The target is the addiction module antidote protein from Campylobacterales, possibly just one domain of it.

Target sequence: MKEEFTKFNLEDYLITDELRKEYLNQVLADGDIEEFKRALFYIAKSKGIENVAKKANLNRESFYKMFKENSKPRFESIFKVVNALDIKLVYA

Starting binder: MSEEKKKVQKLNYYLVEILKSVSDKASSKMLIKIYRLIERLSEEINSKDLKEVFKKFLSENIEIAEEVIEELGDELDEEFYAYYAKLKAMAQ

The predicted pose of the binder on its target:
Amino acid sequence: MKEEFTKFNLEDYLITDELRKEYLNQVLADGDIEEFKRALFYIAKSKGIENVAKKANLNRESFYKMFKENSKPRFESIFKVVNALDIKLVYA
Amino acid sequence: MSEEKKKVQKLNYYLVEILKSVSDKASSKMLIKIYRLIERLSEEINSKDLKEVFKKFLSENIEIAEEVIEELGDELDEEFYAYYAKLKAMAQ
């Protein structure tokens, strides 16, 4: 019988905009597009997916499709989601 | 359970306990570093190559603990140093 650890859910720890911003900054520094998409999704989950999707002018289905593994969302869609998260990005 | 899996599970446990010991003191930058390391380790805990997982994450756990020491210094308590000593003992 295999012993399992409890799954660590990083999105449960993104409880302040300061933490969300720092998380996004570190992910951007790594340059991995799939990790960046996941970071945006986690931040959106922590702030409420329906609220963020509405602010980004996306329906729920379109929002989820945007973050599926290997999806290639348009930059305009990413830009709308980033704005809808209402966090201040840090300049290098 | 194999000896290598027990070692990897101990790494995960020690890292989570280190996080708990500093969660109210560490900077957002440090907290996000720790959260991301826990997530990556959690993703590898069922890997077929546990020997390489152990080597990689032991090194990374020690590095992050030493960064915590550099950031927090005298604010660190005996609980933190107990888990740091356990990591260092595993690296002999």

All structures and outcomes described here are computed predictions that no measurement has verified.

## Design 1: position 29

Q: Lys29, in the binder's second helix, touches target Glu22 and hydrogen-bonds to Gln26 through a backbone atom. With glutamine in its place, is the predicted change in binding a gain, a loss or neutral?

A: Neutral. Glutamine keeps both contacts, so the positive charge seems dispensable. Only improvements are carried forward, and the starting binder remains the current lead.

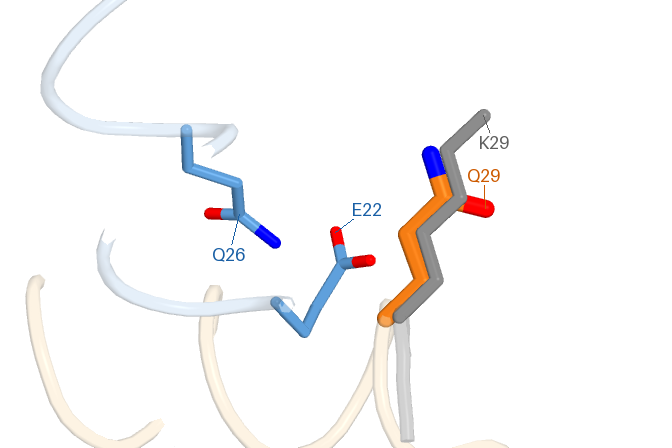
Glutamine (orange) in place of Lys29 (gray), with target Glu22 and Gln26 (blue). Throughout, dashed lines are the polar contacts of just the one model drawn; the text goes by what most predictions agree on, which may be fewer bonds.

## Design 2: position 36

Q: Binder Arg36, in the second helix, lies against target Tyr23, Gln26 and Val27 and forms salt bridges with Asp30 and Glu35. Is predicted binding weaker or stronger with asparagine in its place?

A: Far weaker. No reliable binding arrangement emerges. Short, neutral asparagine probably lacks both the reach and the charge to engage the two acids.

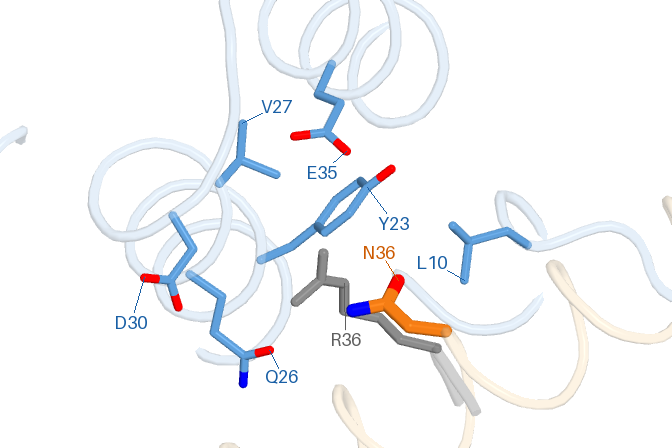
Asparagine in place of Arg36, with target Tyr23, Asp30 and Glu35.

## Design 3: position 36

Q: How should lysine in place of Arg36, the partner of target Asp30 and Glu35, rank against the current lead in predicted binding?

A: Below it. Lysine keeps both salt bridges and still touches target Tyr23 and Gln26, but loses Val27. Binder Arg40 also loses its salt bridge to target Asp30. Arginine's broad, flat guanidinium group likely fills this site better than a small amine.

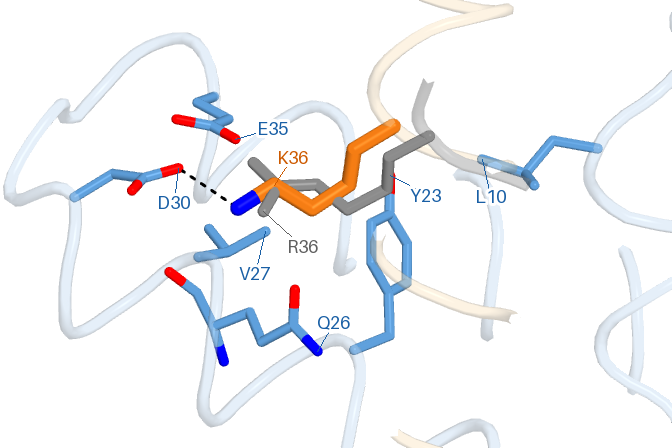
Lysine in place of Arg36, with target Val27, Asp30 and Glu35.

## Design 4: position 36

Q: Arg36 also rests against target Tyr23 and Val27. Would you tell me whether phenylalanine in its place is predicted to bind more tightly or more loosely than the current lead?

A: Much more loosely. The complex cannot be modelled with confidence. A hydrophobic ring presumably cannot compensate for leaving the target's acids without this positive partner.

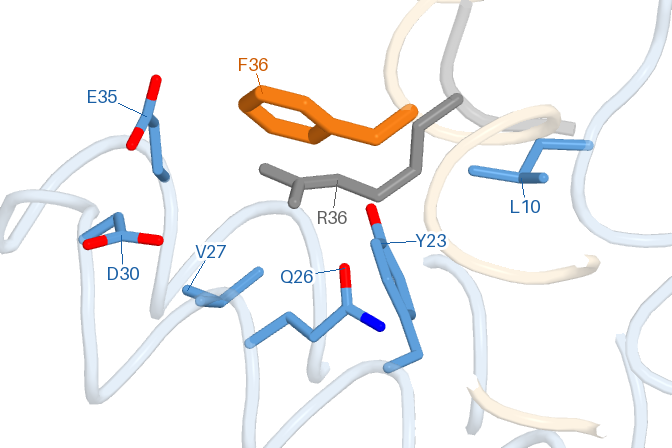
Phenylalanine in place of Arg36, with target Tyr23, Val27, Asp30 and Glu35.

## Design 5: position 5

Q: Lys5, in the binder's first helix, has no lasting contact with the target. Could you check whether arginine in its place makes a stronger predicted partner?

A: No, an equivalent one. Arginine finds no stable contact either, so exchanging these positive side chains seems to leave the interface alone.

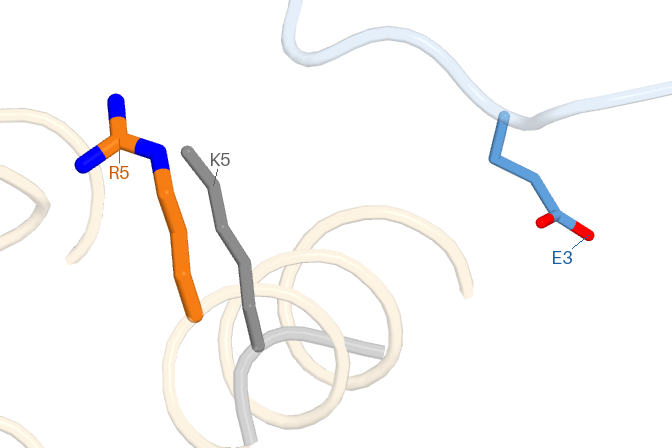
Arginine in place of Lys5, with target Glu3.

## Design 6: position 9

Q: Gln9, in the binder's first helix, touches target Phe5. Is histidine in its place a predicted gain, a loss or neutral for binding?

A: A gain, and this design becomes the current lead. Histidine also touches target Phe5, and its flat ring may fit the aromatic side chain better. The improvement comes even though binder Arg40 loses its salt bridge to target Asp30.

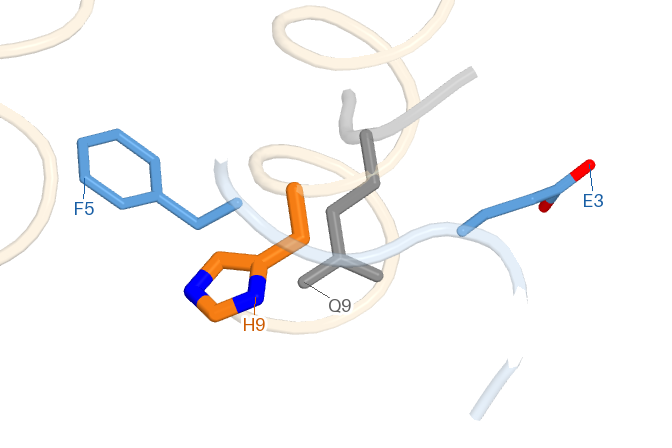
Histidine in place of Gln9, with target Glu3 and Phe5.

## Design 7: position 35

Q: Binder Tyr35, in the second helix, nestles against target Phe8, Leu10 and Tyr13. Is predicted binding weaker or stronger with methionine in its place?

A: Neither. Methionine touches the same residues. Binder Leu19 gains contact with target Phe8 and Tyr13, while binder Glu39 loses its salt bridge to target Arg38. This patch seems to need hydrophobic bulk, but not necessarily a ring.

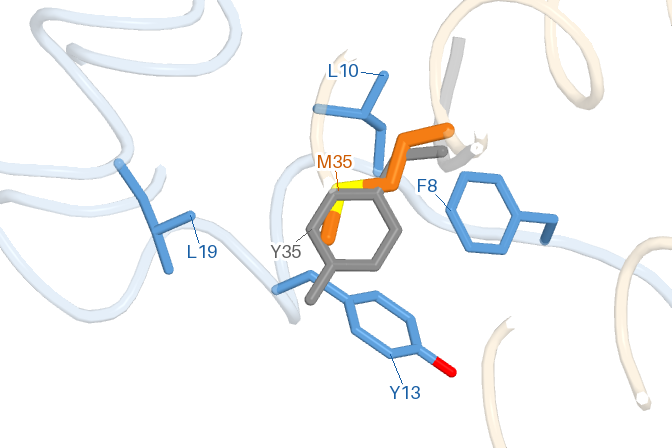
Methionine in place of Tyr35, with target Phe8, Leu10 and Tyr13.

## Design 8: position 35

Q: Where should phenylalanine in place of binder Tyr35, on that same hydrophobic patch, rank in predicted binding?

A: Level with the current lead. The ring keeps target Leu10 and Tyr13, leaves Phe8, and reaches Leu14 and Tyr23. The tyrosine hydroxyl appears unnecessary.

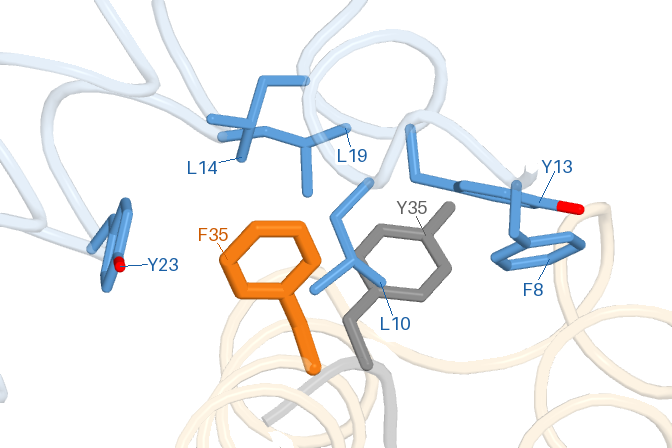
Phenylalanine in place of Tyr35, with target Leu10, Tyr13, Leu14 and Tyr23.

## Design 9: position 12

Q: Asn12, in the binder's first helix, touches target Phe5 and hydrogen-bonds to the backbone of Thr6. Would you say aspartate in its place is predicted to bind more tightly or more loosely?

A: Far more loosely. Aspartate holds no lasting contact, and binder Tyr14 lets go of target Glu3. Although similar in size, aspartate cannot donate a hydrogen bond as asparagine does, and target Glu3 and Glu4 may repel its charge.

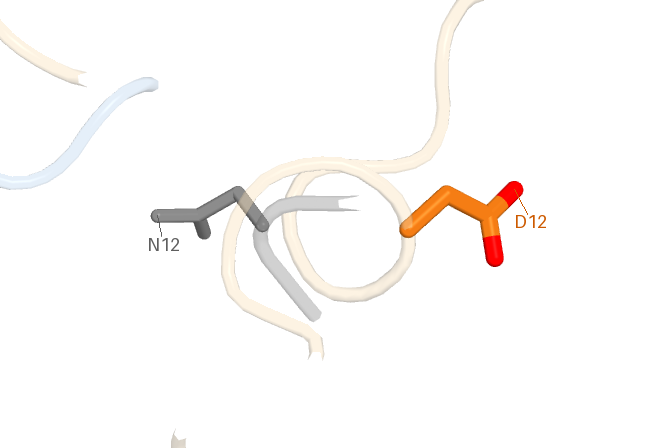
Aspartate in place of Asn12, with the old binder laid onto the new pose and no target residue near enough to draw.

## Design 10: position 29

Q: Binder Lys29 touches target Glu22 and Gln26. If you have time, could you check whether glutamate in its place makes a stronger predicted partner?

A: No, an equivalent one. Both contacts persist, although like charges now sit close together. As with glutamine, the hydrogen bond survives, presumably because it relies on the backbone and is indifferent to side-chain charge.

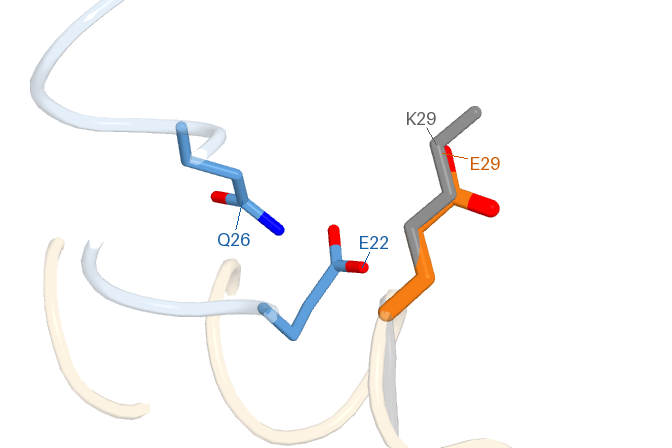
Glutamate in place of Lys29, with target Glu22 and Gln26.

## Design 11: position 13

Q: Binder Tyr13, in the first helix, rests against target Glu3. Would you label leucine in its place a predicted gain, a loss or neutral for binding?

A: A loss. Leucine makes no persistent contact, binder Asn12 loses its hydrogen bond to target Thr6, and binder Tyr14 releases target Glu3. The larger ring may help hold the target's N-terminal stretch in position for its neighbors.

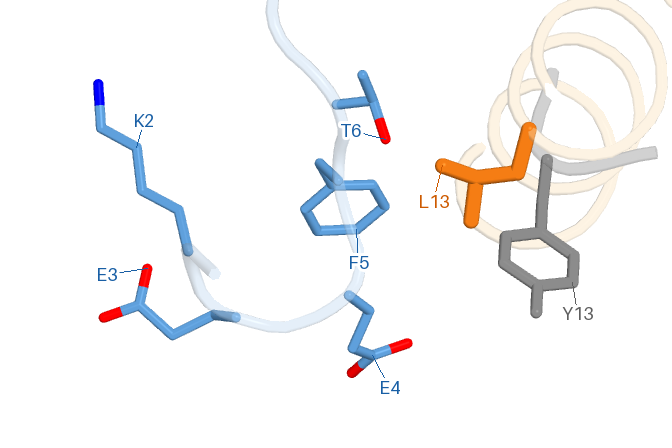
Leucine in place of Tyr13, with target Lys2 through Thr6.

## Design 12: position 12

Q: Is predicted binding weaker or stronger with leucine in place of Asn12, the binder residue that meets target Phe5 and the Thr6 backbone?

A: Weaker, though less severely than with aspartate. Leucine keeps neither contact, and binder Tyr13 and Tyr14 both lose target Glu3. Neither replacement has a side chain that donates hydrogen bonds, suggesting that asparagine's amide anchors this stretch.

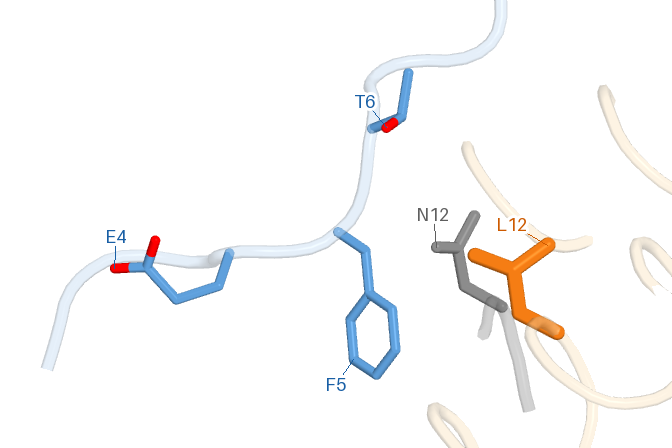
Leucine in place of Asn12, with target Glu4, Phe5 and Thr6.

## Design 13: position 36

Q: Binder Arg36 pairs with target Asp30 and Glu35. How should glutamate in its place rank in predicted binding?

A: Far below the current lead. No dependable complex is predicted. Reversing the charge probably turns attraction to the two acids into repulsion.

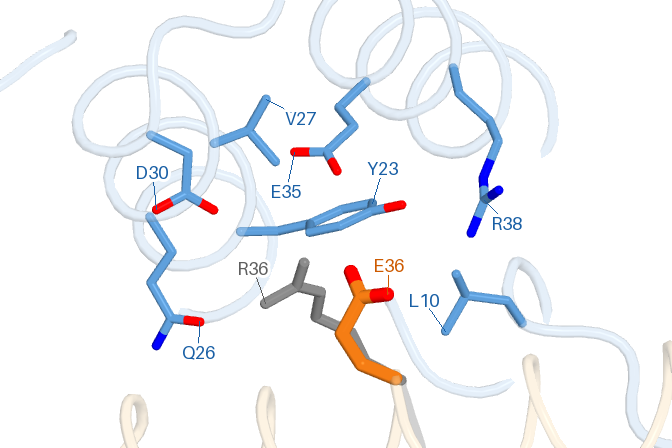
Glutamate in place of Arg36, with target Asp30, Glu35 and Arg38.

## Design 14: position 38

Q: Ile38, in the binder's second helix, touches target Phe8. Would you tell me whether tyrosine in its place is predicted to bind more tightly or more loosely?

A: More loosely. Tyrosine still touches target Phe8, but binder Asn12 loses its hydrogen bond to target Thr6, and binder Tyr13 loses target Glu3. The bulkier ring may nudge the target's N-terminal stretch away from the first helix.

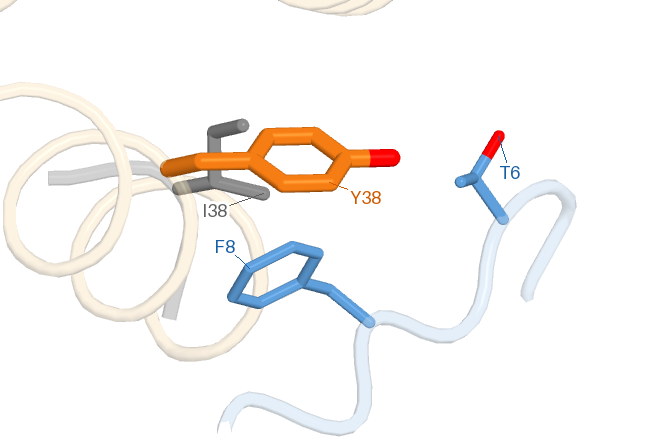
Tyrosine in place of Ile38, with target Thr6 and Phe8.

## Design 15: position 14

Q: Tyr14, in the binder's first helix, touches and hydrogen-bonds to target Glu3. Could you check whether valine in its place makes a stronger predicted partner?

A: No, an equivalent one. Valine gives up those contacts at no evident cost. This suggests that the earlier setbacks along this stretch owe more to losing binder Asn12's hydrogen bond than to losing Tyr14's.

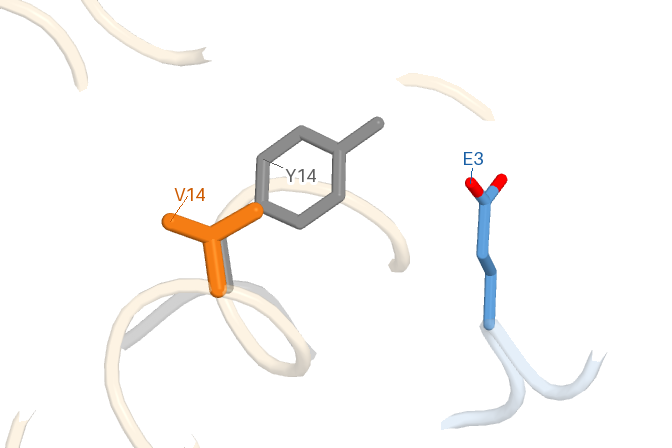
Valine in place of Tyr14, with target Glu3.

## Design 16: position 36

Q: With His9 now in the binder, Arg36 still touches target Val27 and pairs with Asp30 and Glu35. Is lysine in its place a predicted gain, a loss or neutral for binding?

A: A loss again. Both salt bridges remain, but the Val27 contact goes, and a new salt bridge between binder Lys86 and target Glu3 does not make up the difference. Arginine's shape appears to matter alongside its charge.

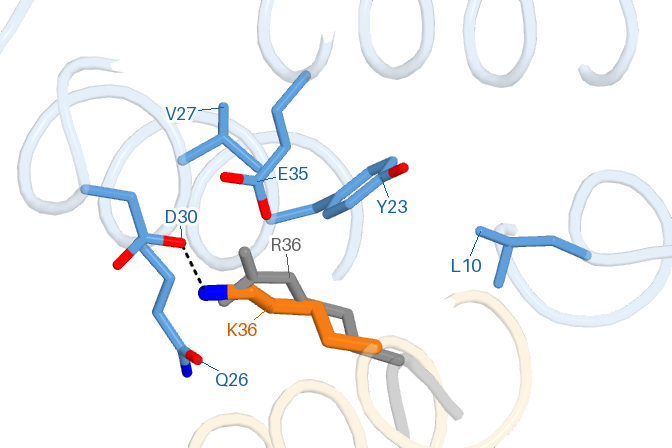
Lysine in place of Arg36, with target Val27, Asp30 and Glu35.

## Design 17: position 1

Q: Met1, at the binder's N-terminus, has no regular contact with the target. Is predicted binding weaker or stronger with histidine in its place?

A: Far weaker, with no trustworthy placement of the binder. The contacts do not explain this, so it is thin evidence that methionine itself matters.

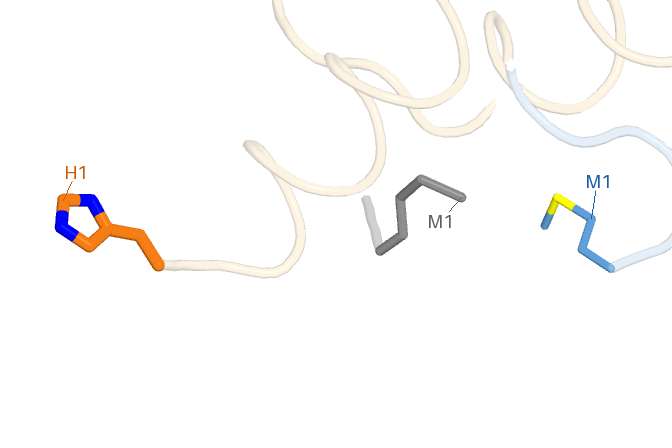
Histidine in place of binder Met1, with the variant laid onto the earlier design's pose and the target's own Met1 drawn.

## Design 18: position 23

Q: Ser23, in the loop between the binder's first two helices, makes no sustained target contact. How should phenylalanine in its place rank in predicted binding?

A: Above the current lead, which it replaces. The ring reaches target Tyr13 and Ile15. Binder Leu19 gains target Phe8 and Tyr13, and binder Leu31 gains target Leu19. The added hydrophobic contact likely outweighs the loss of binder Glu39's hydrogen bond to target Tyr42 and binder Glu43's salt bridge to target Arg38.

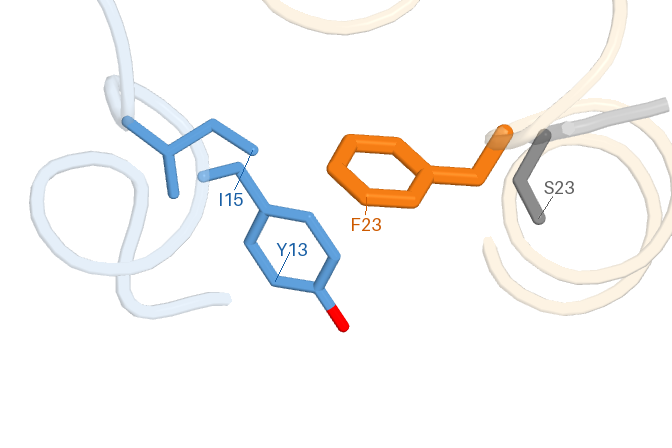
Phenylalanine in place of Ser23, with target Tyr13 and Ile15.

## Design 19: position 35

Q: Binder Tyr35 now touches target Phe8, Leu10, Tyr13 and Leu14, and hydrogen-bonds to the Tyr13 backbone. Would you say methionine in its place is predicted to bind more tightly or more loosely?

A: Neither; it is predicted to bind about as well. Methionine keeps target Phe8, Leu10 and Tyr13 but loses Leu14 and the hydrogen bond. Covering the middle of this hydrophobic patch again seems sufficient, and tyrosine stays.

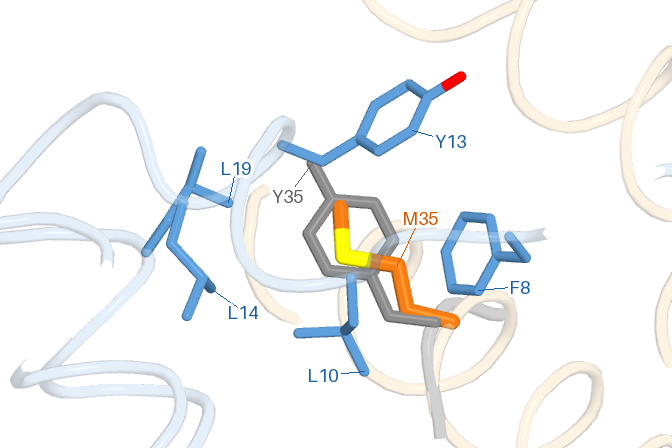
Methionine in place of Tyr35, with target Phe8, Leu10, Tyr13 and Leu14.

## The resulting binder

Design 18 is the best overall, carrying histidine in place of Gln9 and phenylalanine in place of Ser23. Its interface is modelled with confidence, and it is predicted to bind far better than the starting binder.

Final binder: MSEEKKKVHKLNYYLVEILKSVFDKASSKMLIKIYRLIERLSEEINSKDLKEVFKKFLSENIEIAEEVIEELGDELDEEFYAYYAKLKAMAQ

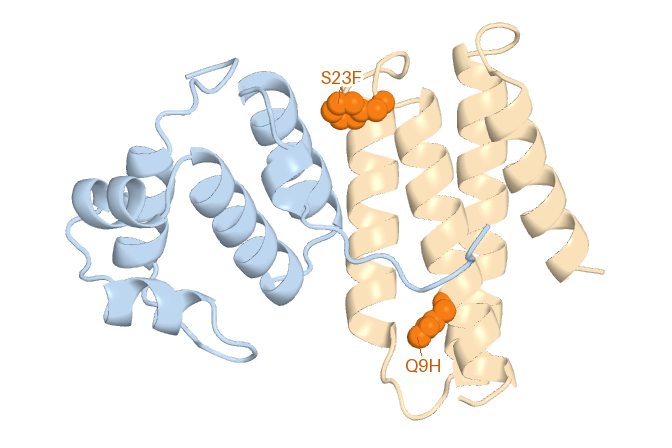
The whole final complex, with the target pale blue, the binder pale orange and the mutated side chains as orange spheres.

## What this target wants

The predictions favor arginine at binder position 36, reaching past target Tyr23 and Val27 to Asp30 and Glu35. Lysine falls short there, and asparagine, phenylalanine and glutamate do far worse.

Along the target's N-terminal stretch, they favor binder His9 against target Phe5, binder Asn12 bonded to the target's Thr6 backbone, and binder Tyr13 beside target Glu3. Aspartate or leucine at binder position 12, leucine at 13 and a bulky tyrosine at 38 are best avoided.

On the target's hydrophobic patch, they favor phenylalanine at binder position 23, against target Tyr13 and Ile15, and a large hydrophobic side chain at 35, where tyrosine, phenylalanine and methionine all serve. Binder positions 5, 14 and 29 tolerate the mutations tried, while the predicted penalty for histidine at position 1 remains unexplained.